Mutations in a minibinder against a flavodoxin-like domain-containing protein

Target, a flavodoxin-like domain-containing protein from Actinomycetes: MRAVVVVESYFGNASQVAETIATTLRERGASVEVHDAASAPPRLEADLILICAPTHNLSLPSASSRAQAVQRGAPQPAEPGVQEWLDEVTALTGRVVAIGTTAGSRFTGSAAKAIVKRVARKGIRAERGPEFVVNATAGPLRTGEIERARDWALSVVAGSSGQK

Starting binder: SPGEEAAARAEFEVFKQAVYAEVQQKFDDYKKAEKEGDEKQMQIVKDDIEQYLKNLSALQDDHDDFRGDIRDLYLETKGKADAFFASQ

In silico complex, binder last:
């Protein structure tokens, strides 16, 4: 299996989720490339394409929310981010799954849902994957979320062997 | 089920308090920028508040069981933001 991960992260939480998934997939024999959204190619082909972003302001990060994150202690913003990368994407070929981090509840918004909605405008079908819970915007991830990310990655591998 | 509905209502109440806290933090960020004379930062925070309100309103479409509750929270929050900026 060949997998590609595109990730946007400011406080390390979304990167930690993406890294856990990539490590788990590699342990199960996958070839995994990880791209920062700021330098991701506009065309990707793989068996699995994972798009991971934090939830900002109940949705995907924007220029204003990234600027605000910097004011709140985030390192230099990785711009363009996932939102802007998706606007420039010309083709995503394979199984596309959106995942994200979010604070607290099902009401706090979903980067994953926003990704699915945004690629649909380009005729790209994506699955809404899980949201992983952070204790606050700066993190850390809630206890058990790394294990949940690992378990999800294992389920993707198991489902991949049974899916066509 | 009654247990799942009660849990969802409790979850919404926690979310509502988080919205109040986040909006107040954004107002405080704006006041700090204003006190420092940082007009660029004031505009950044104002744009951020406007984006937040837009996305809060859009959550109505994601939660049919709470559509009215989310609309009411949005209208309350927008009213607070309008009053805040009118006073600046």
């Amino acid at each position: 299996m060949r997998a590609v991960v595109v990730v946007e992260s400011y406080f390390g939480n979304a990167s930690q989720v993406a890294e856990t998934i990539a490590t788990t997939l590699r342990e199960r024999g996958a070839s995994v490339e990880v791209h920062d959204a700021a330098s991701a190619p506009p065309r990707l082909e793989a068996d699995l394409i994972l798009i991971c972003a934090p939830t900002h302001n109940l949705s995907l990060p924007s220029a204003s929310s990234r600027a605000q994150a910097v004011q709140r202690g985030a390192p230099q913003p990785a711009e363009p981010g996932v939102q802007e990368w998706l606007d420039e994407v010309t083709a995503l070929t394979g199984r596309v799954v959106a995942i994200g981090t979010t604070a607290g509840s099902r009401f706090t918004g979903s980067a994953a849902k926003a990704i699915v909605k945004r690629v649909a405008r380009k005729g790209i079908r994506a699955e809404r994957g899980p949201e992983f819970v952070v204790n606050a915007t700066a993190g850390p991830l809630r206890t058990g979320e790394i294990e949940r990310a690992r378990d999800w990655a294992l389920s993707v591998v198991a489902g991949s062997s049974g899916q066509k | 089920s009654p247990g799942e509905e009660a849990a969802a209502r409790a979850e919404f109440e926690v979310f509502k308090q988080a919205v109040y806290a986040e909006v107040q933090q954004k107002f405080d960020d704006y006041k700090k920028a204003e006190k420092e004379g940082d007009e660029k930062q004031m505009q950044i925070v104002k744009d951020d508040i406007e984006q937040y309100l837009k996305n809060l309103s859009a959550l109505q479409d994601d939660h049919d069981d709470f559509r009215g509750d989310i609309r009411d929270l949005y209208l309350e929050t927008k009213g607070k933001a309008d009053a805040f900026f009118a006073s600046q």

All structures and effects on binding described here came from computation, not from experiment.

The first variant carried H63T, and its predicted effect was neutral. His63, in a binder loop, had rested against the target's Arg106 and Phe107 and hydrogen-bonded to the Arg106 backbone. The shorter threonine made no lasting contact, which suggested that these interactions were dispensable. The starting binder remained the working design.

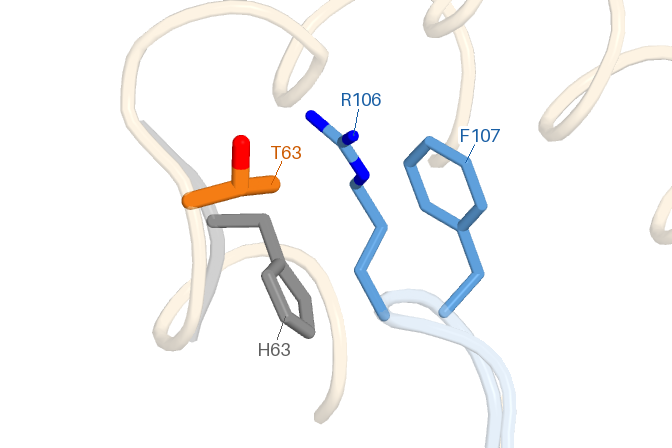
H63T beside target Arg106 and Phe107, with the old side chain in gray, the new one in orange and target residues in blue. Throughout, dashed lines are the polar contacts of just the one model drawn; the text goes by what most predictions agree on, which may be fewer bonds.

I44V, in the binder's second helix, also had a neutral predicted effect and was not kept. Isoleucine had leaned on the target's Ala67, whereas valine, one carbon smaller, only grazed Ser64, Ala67 and Gln68. That small hydrophobic contact apparently contributed little.

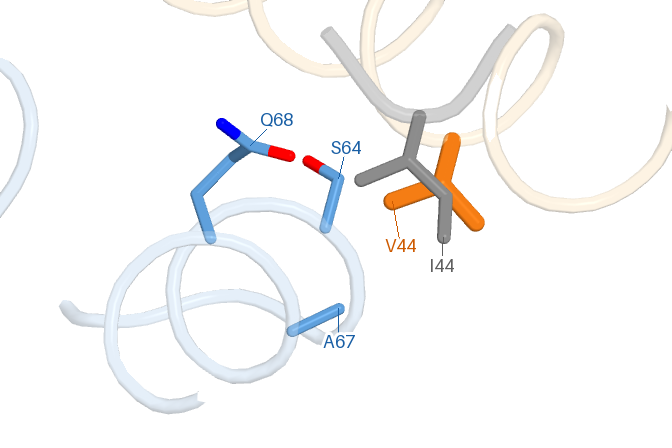
I44V with target Ser64, Ala67 and Gln68.

Together, T77S and F85L had a positive predicted effect, and both entered the working design. The two positions lay in the binder's third helix and had no stable contact with the target before or after. The contacts did not explain the gain, and neither mutation could be credited alone.

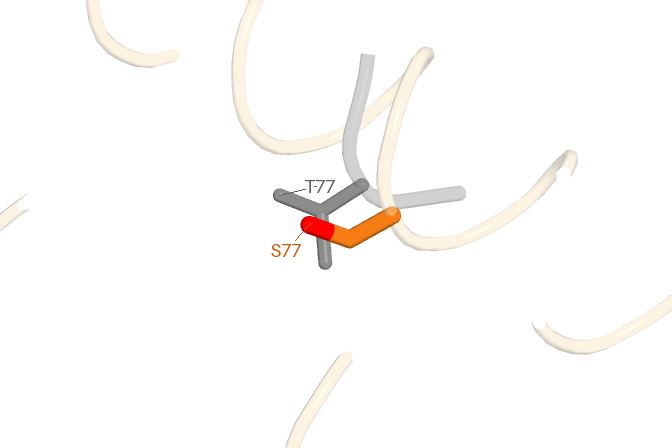
T77S, with no target residue near enough to be drawn.

For Q51N, in the second helix, the predicted effect was positive. Glutamine had only brushed the target's Ser62 and Ser64, but asparagine formed hydrogen bonds to its Asn57 and Ser62. Nearby, binder Asn55 settled against target Ser59, while binder Asp48 lost a hydrogen bond to Ser64. The shorter side chain probably held the same amide group at a better distance from the target's polar loop. Q51N was carried forward.

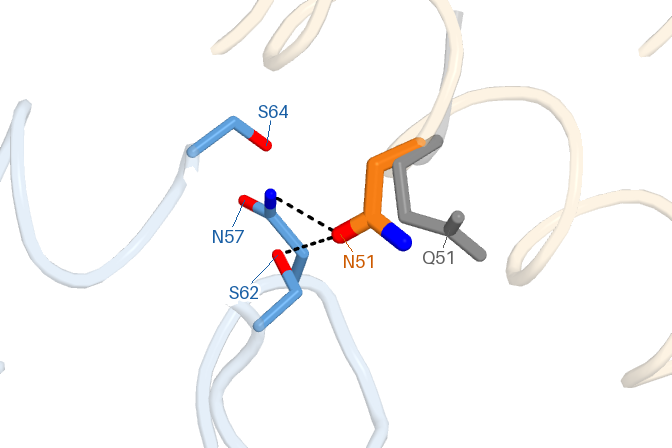
Q51N with target Asn57, Ser62 and Ser64.

The next variant combined E11F and N55G, with a negative predicted effect, and was set aside. In the binder's first helix, Glu11 had made a salt bridge with target Arg106 and hydrogen bonds to Ser105 and the Arg106 backbone. Phenylalanine could supply none of these and scarcely reached Phe107. In the second helix, glycine gave up the hydrogen bond from Asn55 to the backbone of target Asn57, and binder Asn51 also lost its bond to Asn57. Lost polar pairing was a plausible cause, though the share of each mutation was unknown.

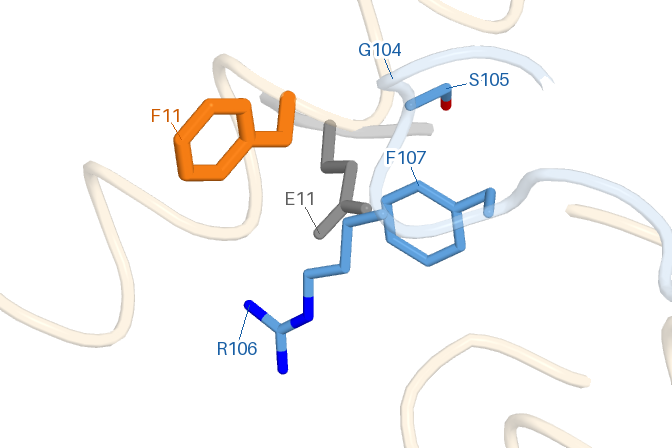
E11F beside target Gly104, Ser105, Arg106 and Phe107.

D48G had a strongly negative predicted effect and was dropped. From the second helix, Asp48 had hydrogen-bonded to the target's Asn57 and Ser65 backbone while lying against Ser64 and Gln68. Glycine kept only a faint touch on Ser64. Binder Asp29 and Gln41 also lost their bonds to Gln68, and Asn51 its bond to Asn57. The carboxylate, a good acceptor for backbone and side-chain amides, seemed to organize a wider polar network.

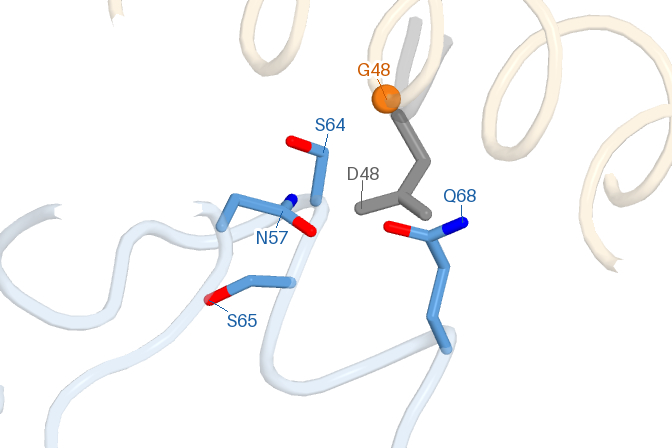
D48G with target Asn57, Ser64, Ser65 and Gln68.

When N51F and Y52H were made together in the second helix, the predicted effect was negative, so neither was kept. Histidine still lay against the target's Asn57 and Leu58, as tyrosine had. Phenylalanine, which has no polar group, lost the hydrogen bonds from Asn51 to target Asn57 and Ser62. The contacts pointed toward position 51, but the variant did not isolate it.

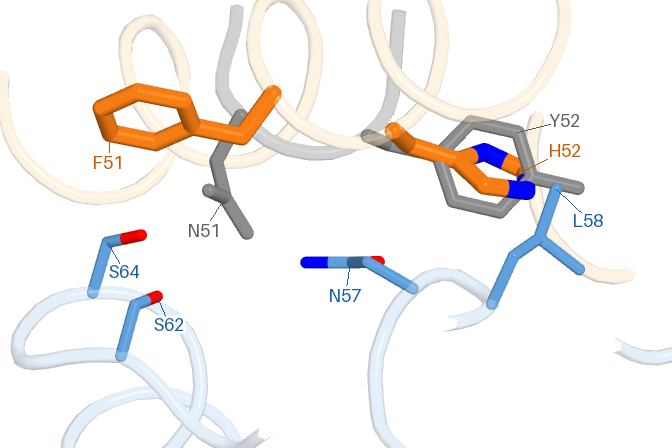
N51F and Y52H with target Asn57, Leu58, Ser62 and Ser64.

The predicted effect of F12L with Y52K was neutral. In the first helix, leucine preserved the hydrophobic contact with target Phe107. Lysine at position 52 stayed against target Asn57 but no longer met Leu58, and binder Glu22 lost its salt bridge to target Arg72. Neither aromatic ring appeared essential, although a regained bond from binder Asp48 to target Ser64 may have offset a loss. The working design was unchanged.

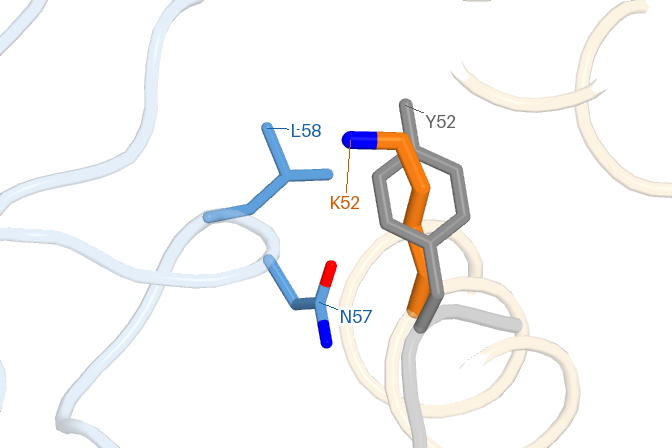
Y52K beside target Asn57 and Leu58.

E22D, in the first helix, had a positive predicted effect and joined the working design. Glutamate had formed a salt bridge with the target's Arg72, while the shorter aspartate had no persistent contact. Elsewhere, binder Asp48 gained a hydrogen bond to target Ser64, and binder Leu59 came against target Leu58. Salt bridges exposed to water are often worth little, so giving this one up may have let the second helix sit more favorably.

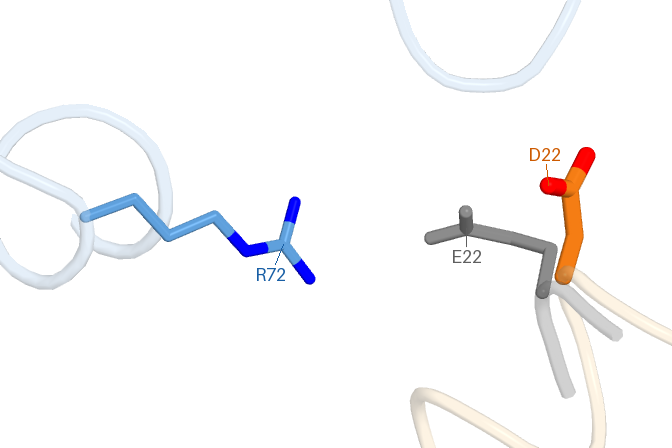
E22D with target Arg72.

With L56Y, in the second helix, the predicted effect was strongly negative, and leucine was retained. Both side chains contacted the target's Leu58, but with tyrosine present, binder Asp48 lost its hydrogen bonds to target Ser64 and the Ser65 backbone. The larger, more polar ring may have shifted the helix enough to disturb those bonds two turns away.

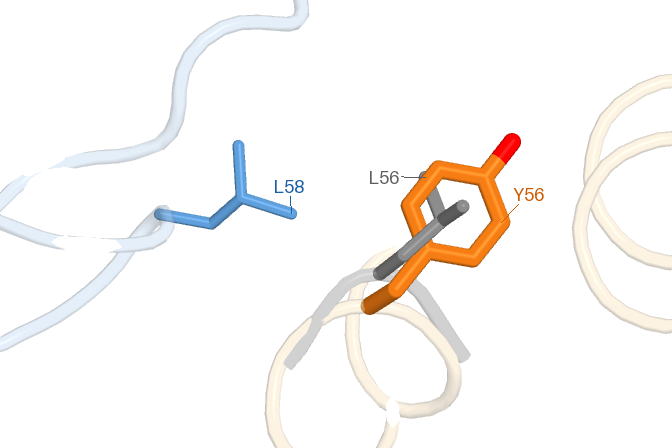
L56Y against target Leu58.

K26R, in the first helix, produced a strongly negative predicted effect and was not adopted. Like lysine, arginine hydrogen-bonded to the target's Asn57 and placed a positive charge near its Arg72. The visible difference was at binder Asp48, which lost its bonds to target Ser64 and the Ser65 backbone. The broad guanidinium group possibly fitted this polar cluster less well than lysine's compact amine.

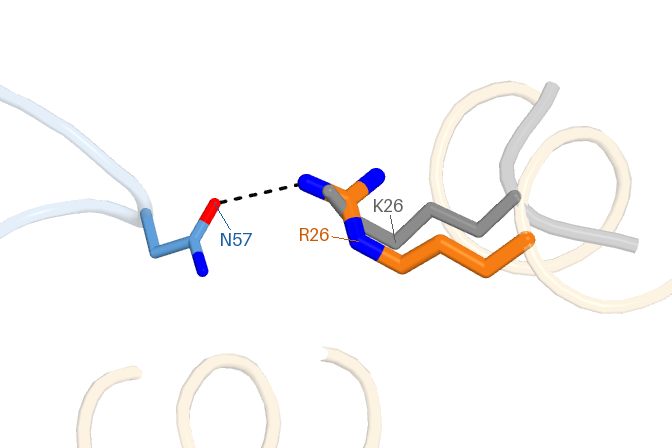
K26R beside target Asn57.

At the same position, the predicted effect of K26L was strongly negative, and the working design kept lysine. Leucine removed the like charge near target Arg72, but also lost the hydrogen bond to Asn57 and found no other steady partner. Binder Asp48, Gln41 and Ile44 lost interactions with target Asn57, Gln68 and Ala67, respectively. Lysine's place in the network seemed to outweigh any repulsion it brought.

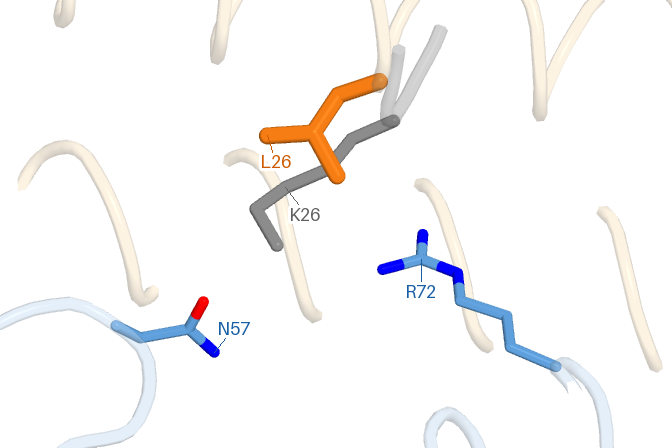
K26L with target Asn57 and Arg72.

Pairing K26Q with Y52M gave a strongly negative predicted effect, and the variant was discarded. Glutamine bonded to the target's Gln68 instead of Asn57, and binder Asp29 lost its own bond to Gln68. Methionine kept contact with target Asn57 but not Leu58. Lysine at position 52 had done the same in a neutral variant, so the loss of Lys26 was the likelier cause, although the two mutations were not separated.

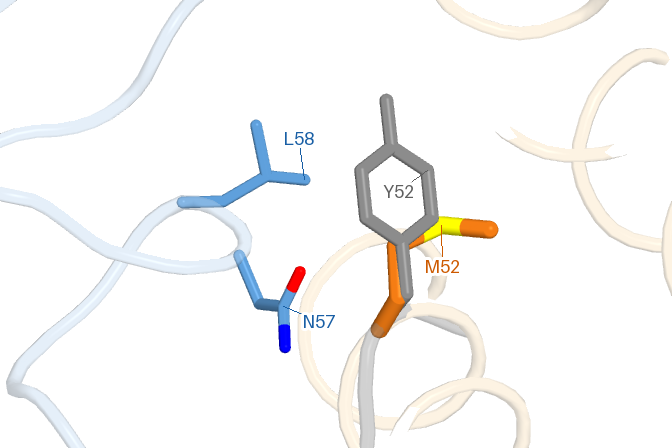
Y52M beside target Asn57 and Leu58.

F15P, in the first helix, was neutral in its predicted effect and was not carried forward. Phenylalanine had nestled among the target's Leu58, Phe107 and Thr108, whereas proline reached only Phe107. Binder Glu11 and His63 also lost their hydrogen bonds to the target loop around Arg106. The contacts did not explain this tolerance, which deserved caution because proline usually destabilizes a helix.

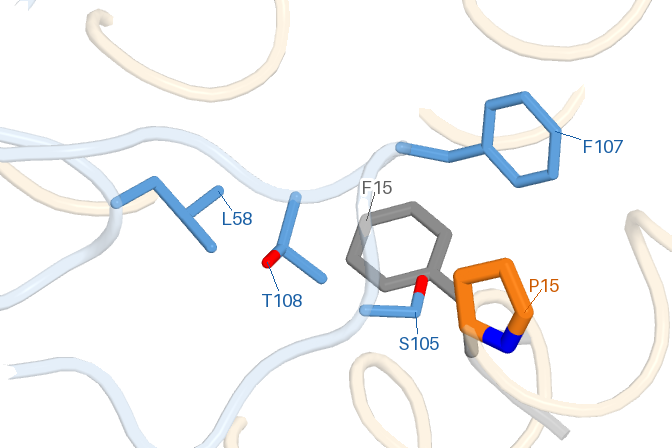
F15P with target Leu58, Ser105, Phe107 and Thr108.

D48S had a negative predicted effect, so aspartate stayed. Serine hydrogen-bonded to the target's Asn57 and Gln68 but lacked aspartate's bonds to Ser64 and the Ser65 backbone. Binder Gln41 lost its bond to Gln68, and binder Leu59 its contact with target Leu58. A small hydroxyl apparently replaced only part of the carboxylate's work, consistent with a milder penalty than glycine had brought.

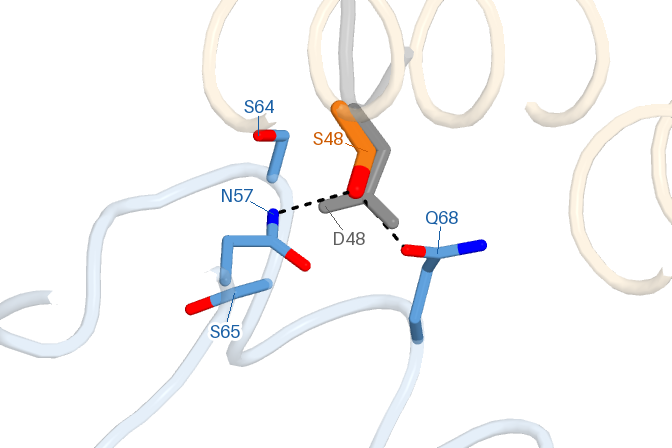
D48S with target Asn57, Ser64, Ser65 and Gln68.

For D48K with L59V, both in the second helix, the predicted effect was strongly negative, and neither was kept. Asp48 had bonded to the target's Asn57, Ser64 and Ser65, and Leu59 had touched its Leu58. The variant could not be placed reliably on the target, so its new contacts were unknown. A long, positive hydrogen-bond donor would be expected to suit the aspartate's site poorly, but a contribution from L59V could not be excluded.

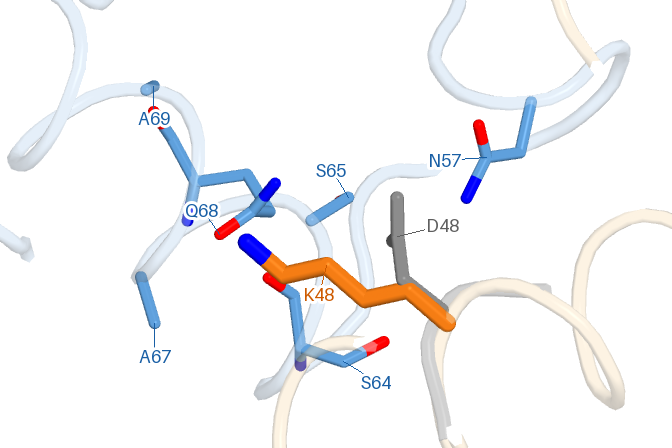
D48K laid onto the earlier design's pose, with target Asn57, Ser64, Ser65, Ala67, Gln68 and Ala69.

The best design overall carried E22D, Q51N, T77S and F85L. Relative to the start, their combined predicted effect was strongly positive, and the interface was modelled with confidence.

Final binder: SPGEEAAARAEFEVFKQAVYADVQQKFDDYKKAEKEGDEKQMQIVKDDIENYLKNLSALQDDHDDFRGDIRDLYLESKGKADAFLASQ

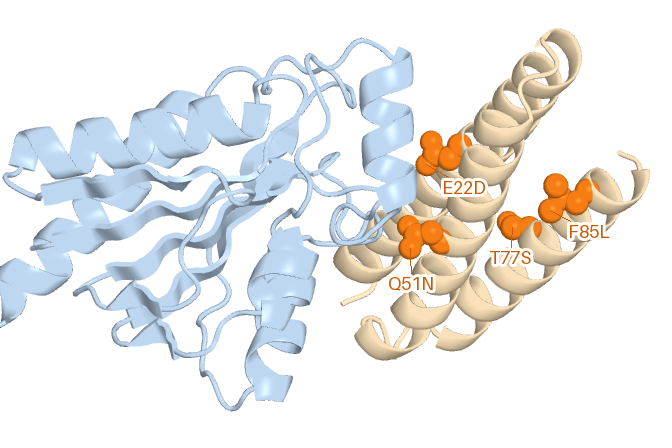
The whole final complex, with the target in pale blue, the binder in pale orange and the side chains changed from the start as orange spheres.

The predictions favored, above all, a closely fitted polar network around the target's Asn57, Ser64, Ser65 and Gln68. On the binder this meant aspartate at position 48, lysine at 26 and asparagine at 51, all hydrogen-bonded to Asn57. Binder Asn55 also bonded to the Asn57 backbone, and Asp29 and Gln41, which were never varied, engaged Gln68. Beside this network, target Leu58 was met by binder leucines at 56 and 59, with leucine much preferred to tyrosine at 56.

Binder positions 12, 15 and 63, facing target Phe107, were more forgiving, as were 44 and 52. Binder Glu11 suited the target's Ser105 and Arg106, though it was never tested alone, and at position 22 aspartate was favored over glutamate despite the lost salt bridge. The predictions argued against shrinking Asp48 or replacing Lys26, even with arginine. Less directly, they also argued against a positive charge at 48 and against aromatic rings in place of the hydrogen-bonding side chains at 11 and 51.